# Mutating an Antibody Fv Against a Viral Sulfotransferase-Domain Protein

The target is a sulfotransferase domain-containing protein from a viral metagenome.

Target sequence: MPYFKNDTINLLFIHIPKTGGSSVEFYFSNKFDVPLNNNSLYLFIDDEIKLTKNILVTSSLQHLTYNQMIQNNHLFNIDFNDIKIITIVRNPYKRIISDLFYLEKINSTTSSEEAFDIINDYLVSDDVDNHNIPQYKFIIDENNKIISNISILKTETLTNNMNDLGYADFDRHDNVNINKVNYFDYLNNKSIEVINDFYHLDFVFFNYNKI

Starting antibody, VH then VL, each numbered sequentially from 1: VH: EVQLQQSGAELVKPGASVKLSCTASGFSITTFSMHWVKQRPEQGLEWIGRIQLRKGITKYDPKFQGKATITADTSSNTAYLQLSSLTSEDTAVYYCARGSPMRYWGQGTTLTVSS VL: DIVLTQSQKFMSTSVGDRVSVTCKASQNIILLLAWYQQKPGQSPKALIYSSTFRYSGVPDRFTGSGSGTDFTLTISNVQSEDLAEYFCQQFTSGLLTFGGGTKLEIK

In silico complex, binder last:
Amino acid sequence: MPYFKNDTINLLFIHIPKTGGSSVEFYFSNKFDVPLNNNSLYLFIDDEIKLTKNILVTSSLQHLTYNQMIQNNHLFNIDFNDIKIITIVRNPYKRIISDLFYLEKINSTTSSEEAFDIINDYLVSDDVDNHNIPQYKFIIDENNKIISNISILKTETLTNNMNDLGYADFDRHDNVNINKVNYFDYLNNKSIEVINDFYHLDFVFFNYNKI
Amino acid sequence: EVQLQQSGAELVKPGASVKLSCTASGFSITTFSMHWVKQRPEQGLEWIGRIQLRKGITKYDPKFQGKATITADTSSNTAYLQLSSLTSEDTAVYYCARGSPMRYWGQGTTLTVSS
Amino acid sequence: DIVLTQSQKFMSTSVGDRVSVTCKASQNIILLLAWYQQKPGQSPKALIYSSTFRYSGVPDRFTGSGSGTDFTLTISNVQSEDLAEYFCQQFTSGLLTFGGGTKLEIK
Repeated sequence: MPYFKNDTINLLFIHIPKTGGSSVEFYFSNKFDVPLNNNSLYLFIDDEIKLTKNILVTSSLQHLTYNQMIQNNHLFNIDFNDIKIITIVRNPYKRIISDLFYLEKINSTTSSEEAFDIINDYLVSDDVDNHNIPQYKFIIDENNKIISNISILKTETLTNNMNDLGYADFDRHDNVNINKVNYFDYLNNKSIEVINDFYHLDFVFFNYNKI
Repeated sequence: EVQLQQSGAELVKPGASVKLSCTASGFSITTFSMHWVKQRPEQGLEWIGRIQLRKGITKYDPKFQGKATITADTSSNTAYLQLSSLTSEDTAVYYCARGSPMRYWGQGTTLTVSS
Repeated sequence: DIVLTQSQKFMSTSVGDRVSVTCKASQNIILLLAWYQQKPGQSPKALIYSSTFRYSGVPDRFTGSGSGTDFTLTISNVQSEDLAEYFCQQFTSGLLTFGGGTKLEIK
């Protein structure tokens, strides 16, 4: 979850995977002159640093959940005074298919029946850098409540959302669907049922319609 | 068609090691978790462990730590189960299976450990 | 470790009956439970995933129910081909365990 801190900004970006967050990370890095590195919580944490018994994080620094960051804040030195917190959420159906393409678990020739089995296995996988975690779990506190001082943007309206936050020079040339795929071609009725169940609270909390 | 073809029956002596194979067709083993399951008569099904090939991550049931080693060869699309320091308790049918939950299963390999 | 207990190891029934196979988890596993059928001399076959959802080709007479710690596989209108051993399995977070199994005999 990249952290942008200098004399003019104190901003935490909770980067939920496959929501278009890279465009926002590069935008903030350039706008505030804060490099994307370990100090800004962008890269993987070194295994030697994890050798302390208190580090249970297996994800990259970029894809930490809020709770994972809080439990390890002694390593990150985040100043919570007057902090701005921003995240991006996405339609759960599109997000999972986007990730299956990114992880090379599917391609343009994958049938919806094959994709169904891949989805089931993906949802319980440990080797996907937090990509399969429900989006709301990135932004809940230790009491399982969504953190109150967060701006929640949507991939589908990201340019307008960024403009409304005062970033009018943000121009998203985001995740053009390079393969020009219809994401719903990879989902059969059984896949939709599994996604509706597993990501149920993402639909509820972020007002996405189940199909 | 998805198929898991396991190696043939093995008869081995106590104290030896054995390496069982499971060759996949109709899919790539890099796409799914690959599991191994033990079944002794009257003992039911015992999950041994799995491999996830994106990062080569293995997990084992604690009972099989030090007994079992799961590996794979992506070029041959084959998963392996190595069992070490064999005893009569290792006499069983061993299954490979694809995915979580395990939708597709191999035909099983009978291992007999006998002096 | 999550222990799954199938309290009845053996059950006997007749064609046309309704039977229920139970599975109890030692801790909350939400809905992450599957059911398998193993006929004599065959590999296990997956019936149910995520507690209630049937795989394609599984007859409607097989119904899964339950959440948390208490799960049930119900077979309505039992057929002679339902002679098998039935296993529950949890698949939380990459560590998998099976129940002890329930052998169903058809009279």

Structures and binding verdicts alike are computed here; none of them was measured in a laboratory.

## 1. VH R98K and VH S100K

The first variant changed two CDR-H3 residues, R98K and S100K, in the starting design. Together they were computed to be strongly unfavorable, so the starting design remained the running best. Before the change, R98 formed a salt bridge with the target's D117, while S100 hydrogen-bonded to the target's D121 through both its backbone and its side chain. With both lysines in place, the model found no reliable placement for the antibody. Lysine is much bulkier than serine, which may have been hard to fit at position 100, but the pair does not show which mutation did the harm.

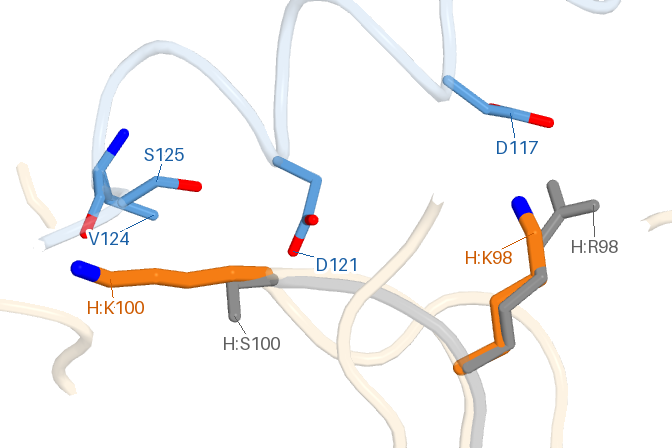
VH R98K and S100K laid onto the earlier design's pose, with the old side chains in gray, the new ones in orange, and the target's D117, D121, V124 and S125 in blue. These views use one predicted model apiece and draw its polar contacts as dashes; the text counts only contacts that most of the models share.

## 2. VL L31K

This variant carried one mutation, L31K in CDR-L1. It was predicted to bind better than the running best and took its place. Both the old leucine and the new lysine sat near the target's D197 without making a firm contact. Since lysine is positive and aspartate negative, a longer-range attraction is a plausible reason for the gain, although no salt bridge was modelled at this stage.

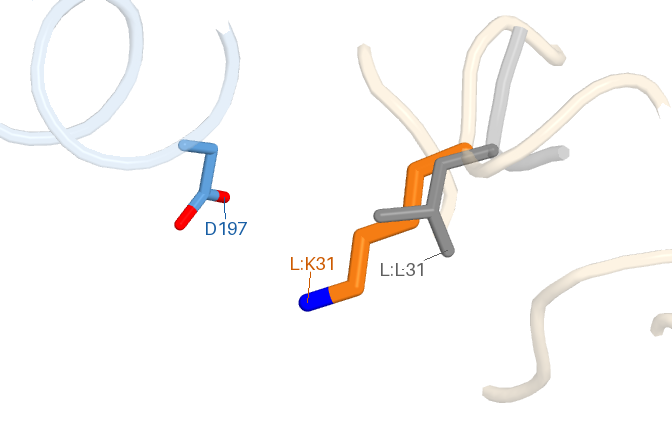
VL L31K beside the target's D197.

## 3. VH T31V and VH Q52E

Next came T31V in CDR-H1 together with Q52E in CDR-H2. The pair gave a predicted gain, and both mutations were carried forward. At position 31, the contacts did not change: valine kept the backbone hydrogen bond to the target's K105 and the packing against K105 and I118. At position 52, glutamate kept the glutamine's packing on the target's S125 and D127 and its side-chain hydrogen bond to the backbone of D126. It also added a hydrogen bond to S125, which may have outweighed the cost of a negative charge close to D126. Nearby, VH K55 gained a backbone hydrogen bond to the target's D127. The two mutations were not tested apart, so the credit stays shared.

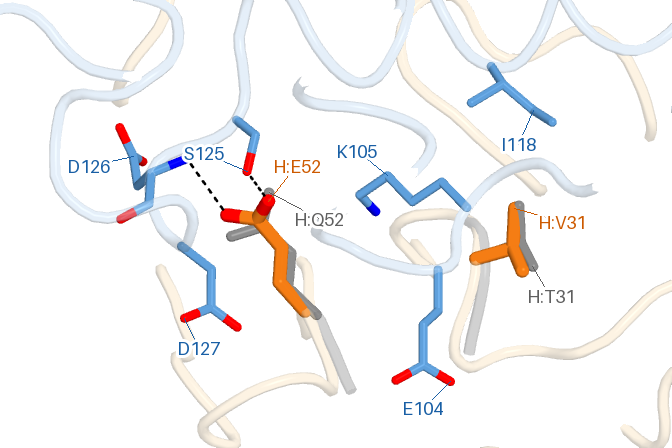
VH T31V and Q52E with the target's E104, K105, I118, S125, D126 and D127.

## 4. VH F32Y and VL Y49L

Here F32Y in CDR-H1 was paired with Y49L, a framework position in VL. Predicted binding was essentially unchanged, and neither mutation was adopted. The phenylalanine had packed on the target's D117, I118 and D121; tyrosine kept the first two contacts and lost the third. Leucine at VL 49 still packed on the target's F116 but exchanged V194 for N120, and VL F91 lost its packing on V124. One reading is that both positions tolerate another side chain able to pack, though opposite effects could also have cancelled.

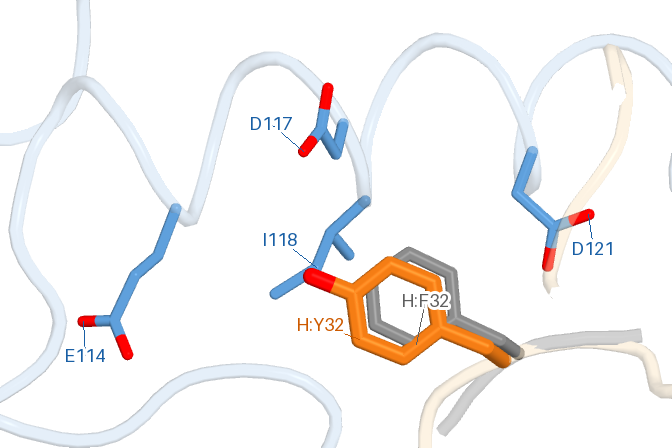
VH F32Y with the target's E114, D117, I118 and D121.

## 5. VH E52Y and VH S100H

Position 52 was changed again, as E52Y, alongside S100H in CDR-H3. A large predicted loss followed, and the running best was kept. E52 had been hydrogen-bonded to the target's S125 and to the backbone of D126, and S100 had been joined to D121 through backbone hydrogen bonding. The new pair left no dependable model of the complex. Both replacements are larger than the residues they displaced, so crowding is possible, but the two effects cannot be separated.

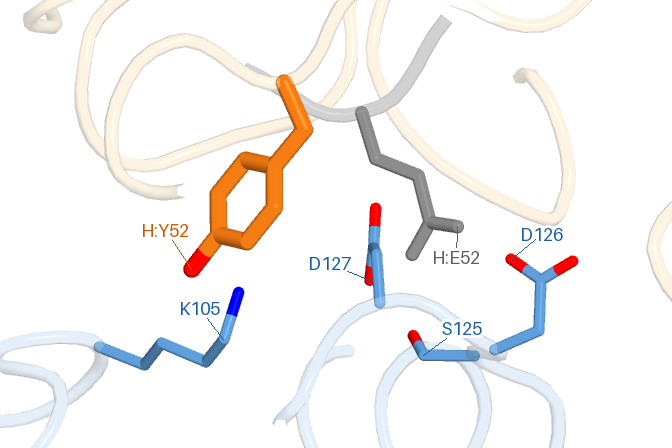
VH E52Y with the target's K105, S125, D126 and D127.

## 6. VH S33D and VH G99D

This variant placed two aspartates in VH: S33D in CDR-H1 and G99D in CDR-H3. Its predicted binding was far worse, and the running best stood. S33 had hydrogen-bonded to the target's D121 with both backbone and side chain, while G99 lay close to the same residue without a firm contact. The modelled complex was no longer trustworthy after the change. Repulsion between the new negative charges and the target's own aspartates is a likely contributor.

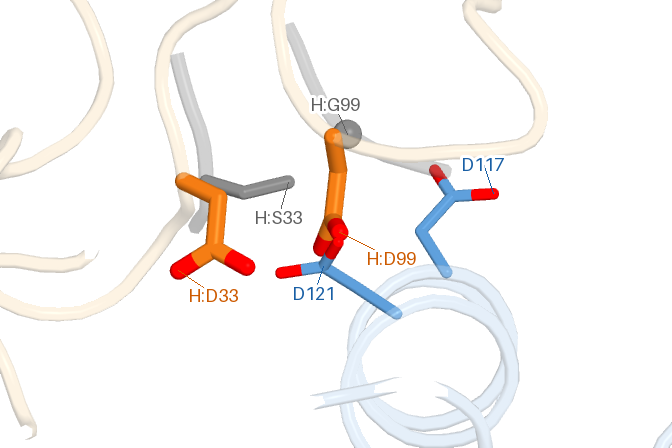
VH S33D and G99D laid onto the earlier design's pose, with the target's D117 and D121.

## 7. VL L32P and VL S56G

Two light-chain loops were altered at once, with L32P in CDR-L1 and S56G in CDR-L2. The combination was computed to be highly unfavorable and was not carried forward. L32 had packed on the target's F198, and proline held no lasting contact with the target. Position 56 stayed near the target's K190, loosely, both before and after. VH S100 gained a hydrogen bond to D121, which evidently did not compensate. Losing leucine's greasy contact may explain part of the drop, but S56G was never tested alone.

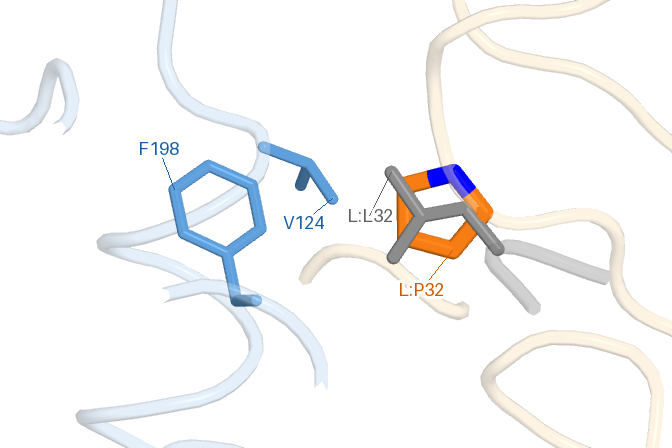
VL L32P with the target's V124 and F198.

## 8. VH R98K

R98K returned, this time as the only mutation. It was predicted to bind worse, so arginine stayed in the running best. The salt bridge from R98 to the target's D117 disappeared, and lysine found no stable partner of its own. Elsewhere, VH S100 gained a hydrogen bond to D121 and VL Y49 gained packing on N120, while VL F91 lost its contact with V124. Lysine carries the same charge but is shorter and has fewer hydrogen-bonding groups, which may be why it did not replace arginine here.

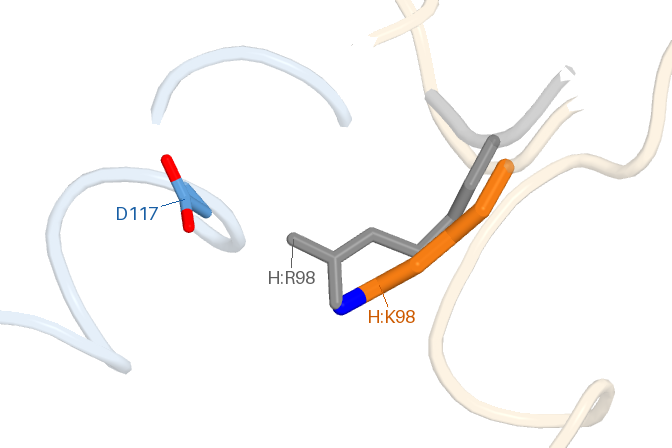
VH R98K with the target's D117.

## 9. VH L53F and VL Y49F

L53F in CDR-H2 was combined with Y49F in the VL framework. The computed result was level with the running best, which was left unchanged. Position 53 only skirted the target's D127, with either side chain. At VL 49, phenylalanine kept the packing on F116 and V194 and added N120. The aromatic ring therefore seems to matter more here than tyrosine's hydroxyl, as far as a paired test can show.

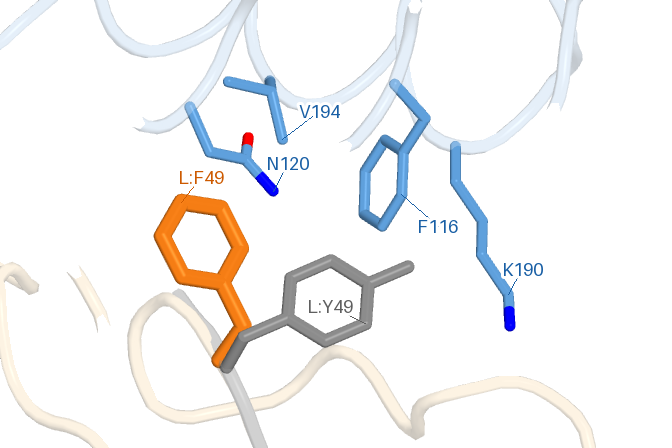
VL Y49F with the target's F116, N120, K190 and V194.

## 10. VH F32M and VH S33R

Two neighbors in CDR-H1 changed together: F32M and S33R. They produced a predicted loss, and neither was retained. Methionine kept all of phenylalanine's packing, on the target's D117, I118 and D121. Arginine even formed a salt bridge with D121 and packed on V124 and S125. VH E52, however, lost its hydrogen bonds to S125 and to the backbone of D126, and now sat close to the negative D127. The likeliest reading is that the large arginine disturbed E52, so that one new salt bridge came at the expense of an existing network.

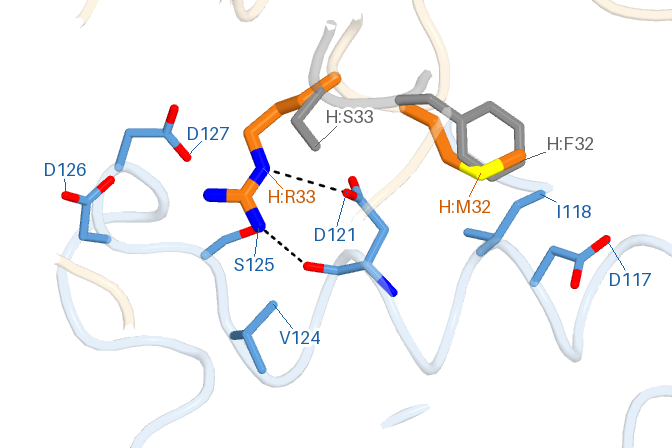
VH F32M and S33R with the target's D117, I118, D121, V124, S125, D126 and D127.

## 11. VH K59R

A single CDR-H2 mutation, K59R, followed. It made no real difference to predicted binding, and lysine was kept. Both side chains formed a salt bridge with the target's D126. Arginine lost the packing on that residue, and the backbone hydrogen bond between VH S100 and D121 was also missing. The shared positive charge probably accounts for the similar result.

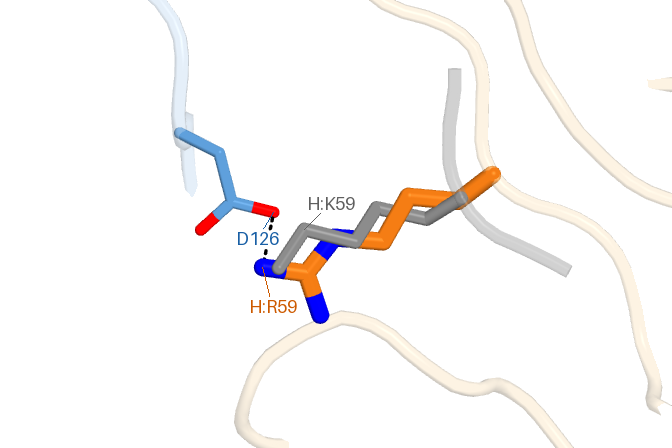
VH K59R with the target's D126.

## 12. VH S33A and VL Y49R

S33A in CDR-H1 was tried with Y49R in the VL framework. Predicted binding fell sharply, leaving the running best in place. S33 had hydrogen-bonded to the target's D121, and Y49 had packed on F116 and V194. No credible pose emerged for the variant. Alanine lacks serine's hydroxyl, and arginine puts a charge where an aromatic ring had packed; either could have contributed.

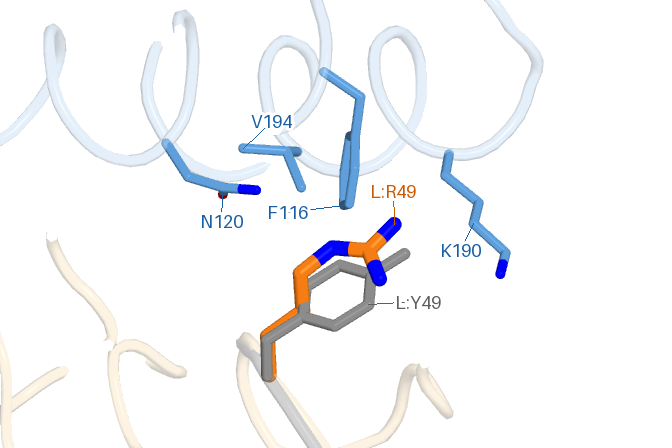
VL Y49R laid onto the earlier design's pose, with the target's F116, N120, K190 and V194.

## 13. VH E52K and VL G94N

This pair joined E52K in CDR-H2 to G94N in CDR-L3. It too was computed to be strongly unfavorable, and glutamate and glycine stayed. E52 had hydrogen-bonded to the target's S125 and the backbone of D126, while G94 had only a loose approach to D126. The variant's placement was unreliable. Charge alone would have suggested that lysine suits a site beside D126 and D127, so the contacts do not explain this result.

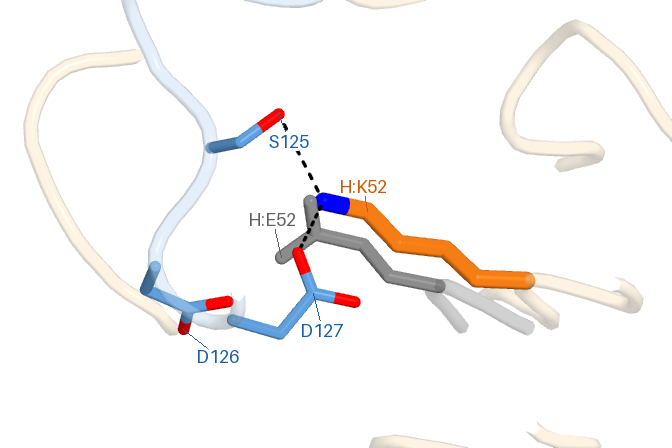
VH E52K with the target's S125, D126 and D127.

## 14. VL F53Y and VL F91Y

Two light-chain phenylalanines became tyrosines: F53Y in CDR-L2 and F91Y in CDR-L3. The variant was predicted to bind better and became the running best. Y53 kept the packing on the target's E193, and added both packing and a hydrogen bond to D197. Y91 still packed on V124, which VL L32 now touched as well. Tyrosine's hydroxyl offers a polar partner to D197 that phenylalanine lacks, a reasonable explanation for some of the gain, though the two mutations were made together.

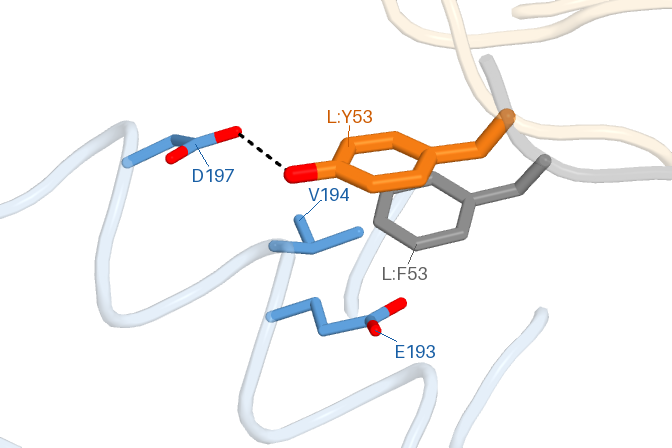
VL F53Y with the target's E193, V194 and D197.

## 15. VL L32F

The last variant changed CDR-L1 alone, with L32F. It was computed to be unfavorable, and leucine was kept. Phenylalanine still packed on the target's V124 and added F198, yet VL G94 lost its backbone hydrogen bond to D126. The bulkier ring may have disturbed its surroundings by more than its extra contact repaid.

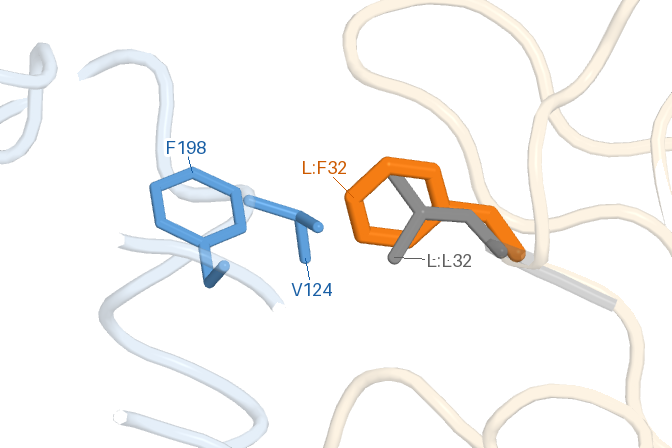
VL L32F with the target's V124 and F198.

## The final design

The overall best was the variant from trial 14, carrying VH T31V and Q52E and VL L31K, F53Y and F91Y. Its predicted binding was far better than that of the starting design. In its final model, VL K31 formed a salt bridge with the target's D197.

Final sequence, VH then VL: VH: EVQLQQSGAELVKPGASVKLSCTASGFSITVFSMHWVKQRPEQGLEWIGRIELRKGITKYDPKFQGKATITADTSSNTAYLQLSSLTSEDTAVYYCARGSPMRYWGQGTTLTVSS VL: DIVLTQSQKFMSTSVGDRVSVTCKASQNIIKLLAWYQQKPGQSPKALIYSSTYRYSGVPDRFTGSGSGTDFTLTISNVQSEDLAEYFCQQYTSGLLTFGGGTKLEIK

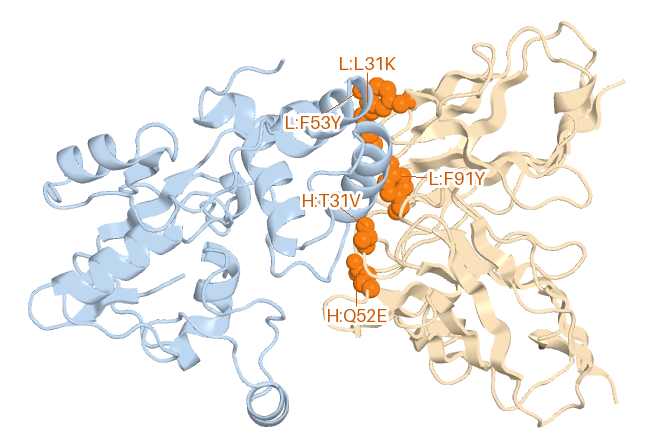
The whole final complex, with the target in pale blue, the binder in pale orange, and the side chains that differ from the start as orange spheres.

## What this target wants from a binder

The target presents a largely acidic surface, and the predictions favor positive side chains at particular places. VH R98 is the clearest case: it pairs with D117, and lysine alone was predicted to be worse. VH 59 needs a positive charge for D126, and lysine and arginine scored alike. At VL 31, lysine near D197 was favorable by itself.

Positive charge is not welcome everywhere. VH 33 and 100 sit against D121 and appear to want a small serine: every replacement tried there lowered predicted binding, though always alongside another mutation. At VH 52 the predictions favor glutamate, which reaches S125 and the backbone of D126; tyrosine and lysine each appeared in much weaker pairs.

Other positions call for packing. VH 32 and VL 49 kept their predicted level with certain hydrophobic or aromatic replacements, whereas arginine at VL 49 belonged to a pair with a large loss. VL 32 favors leucine over phenylalanine, and proline looks risky. Tyrosines at VL 53 and 91 are favored as a pair, with the contact to D197 the most visible benefit.

The predictions therefore advise against adding negative charge near D121, crowding the serines that face it, or trading the network around VH E52 for a single new salt bridge.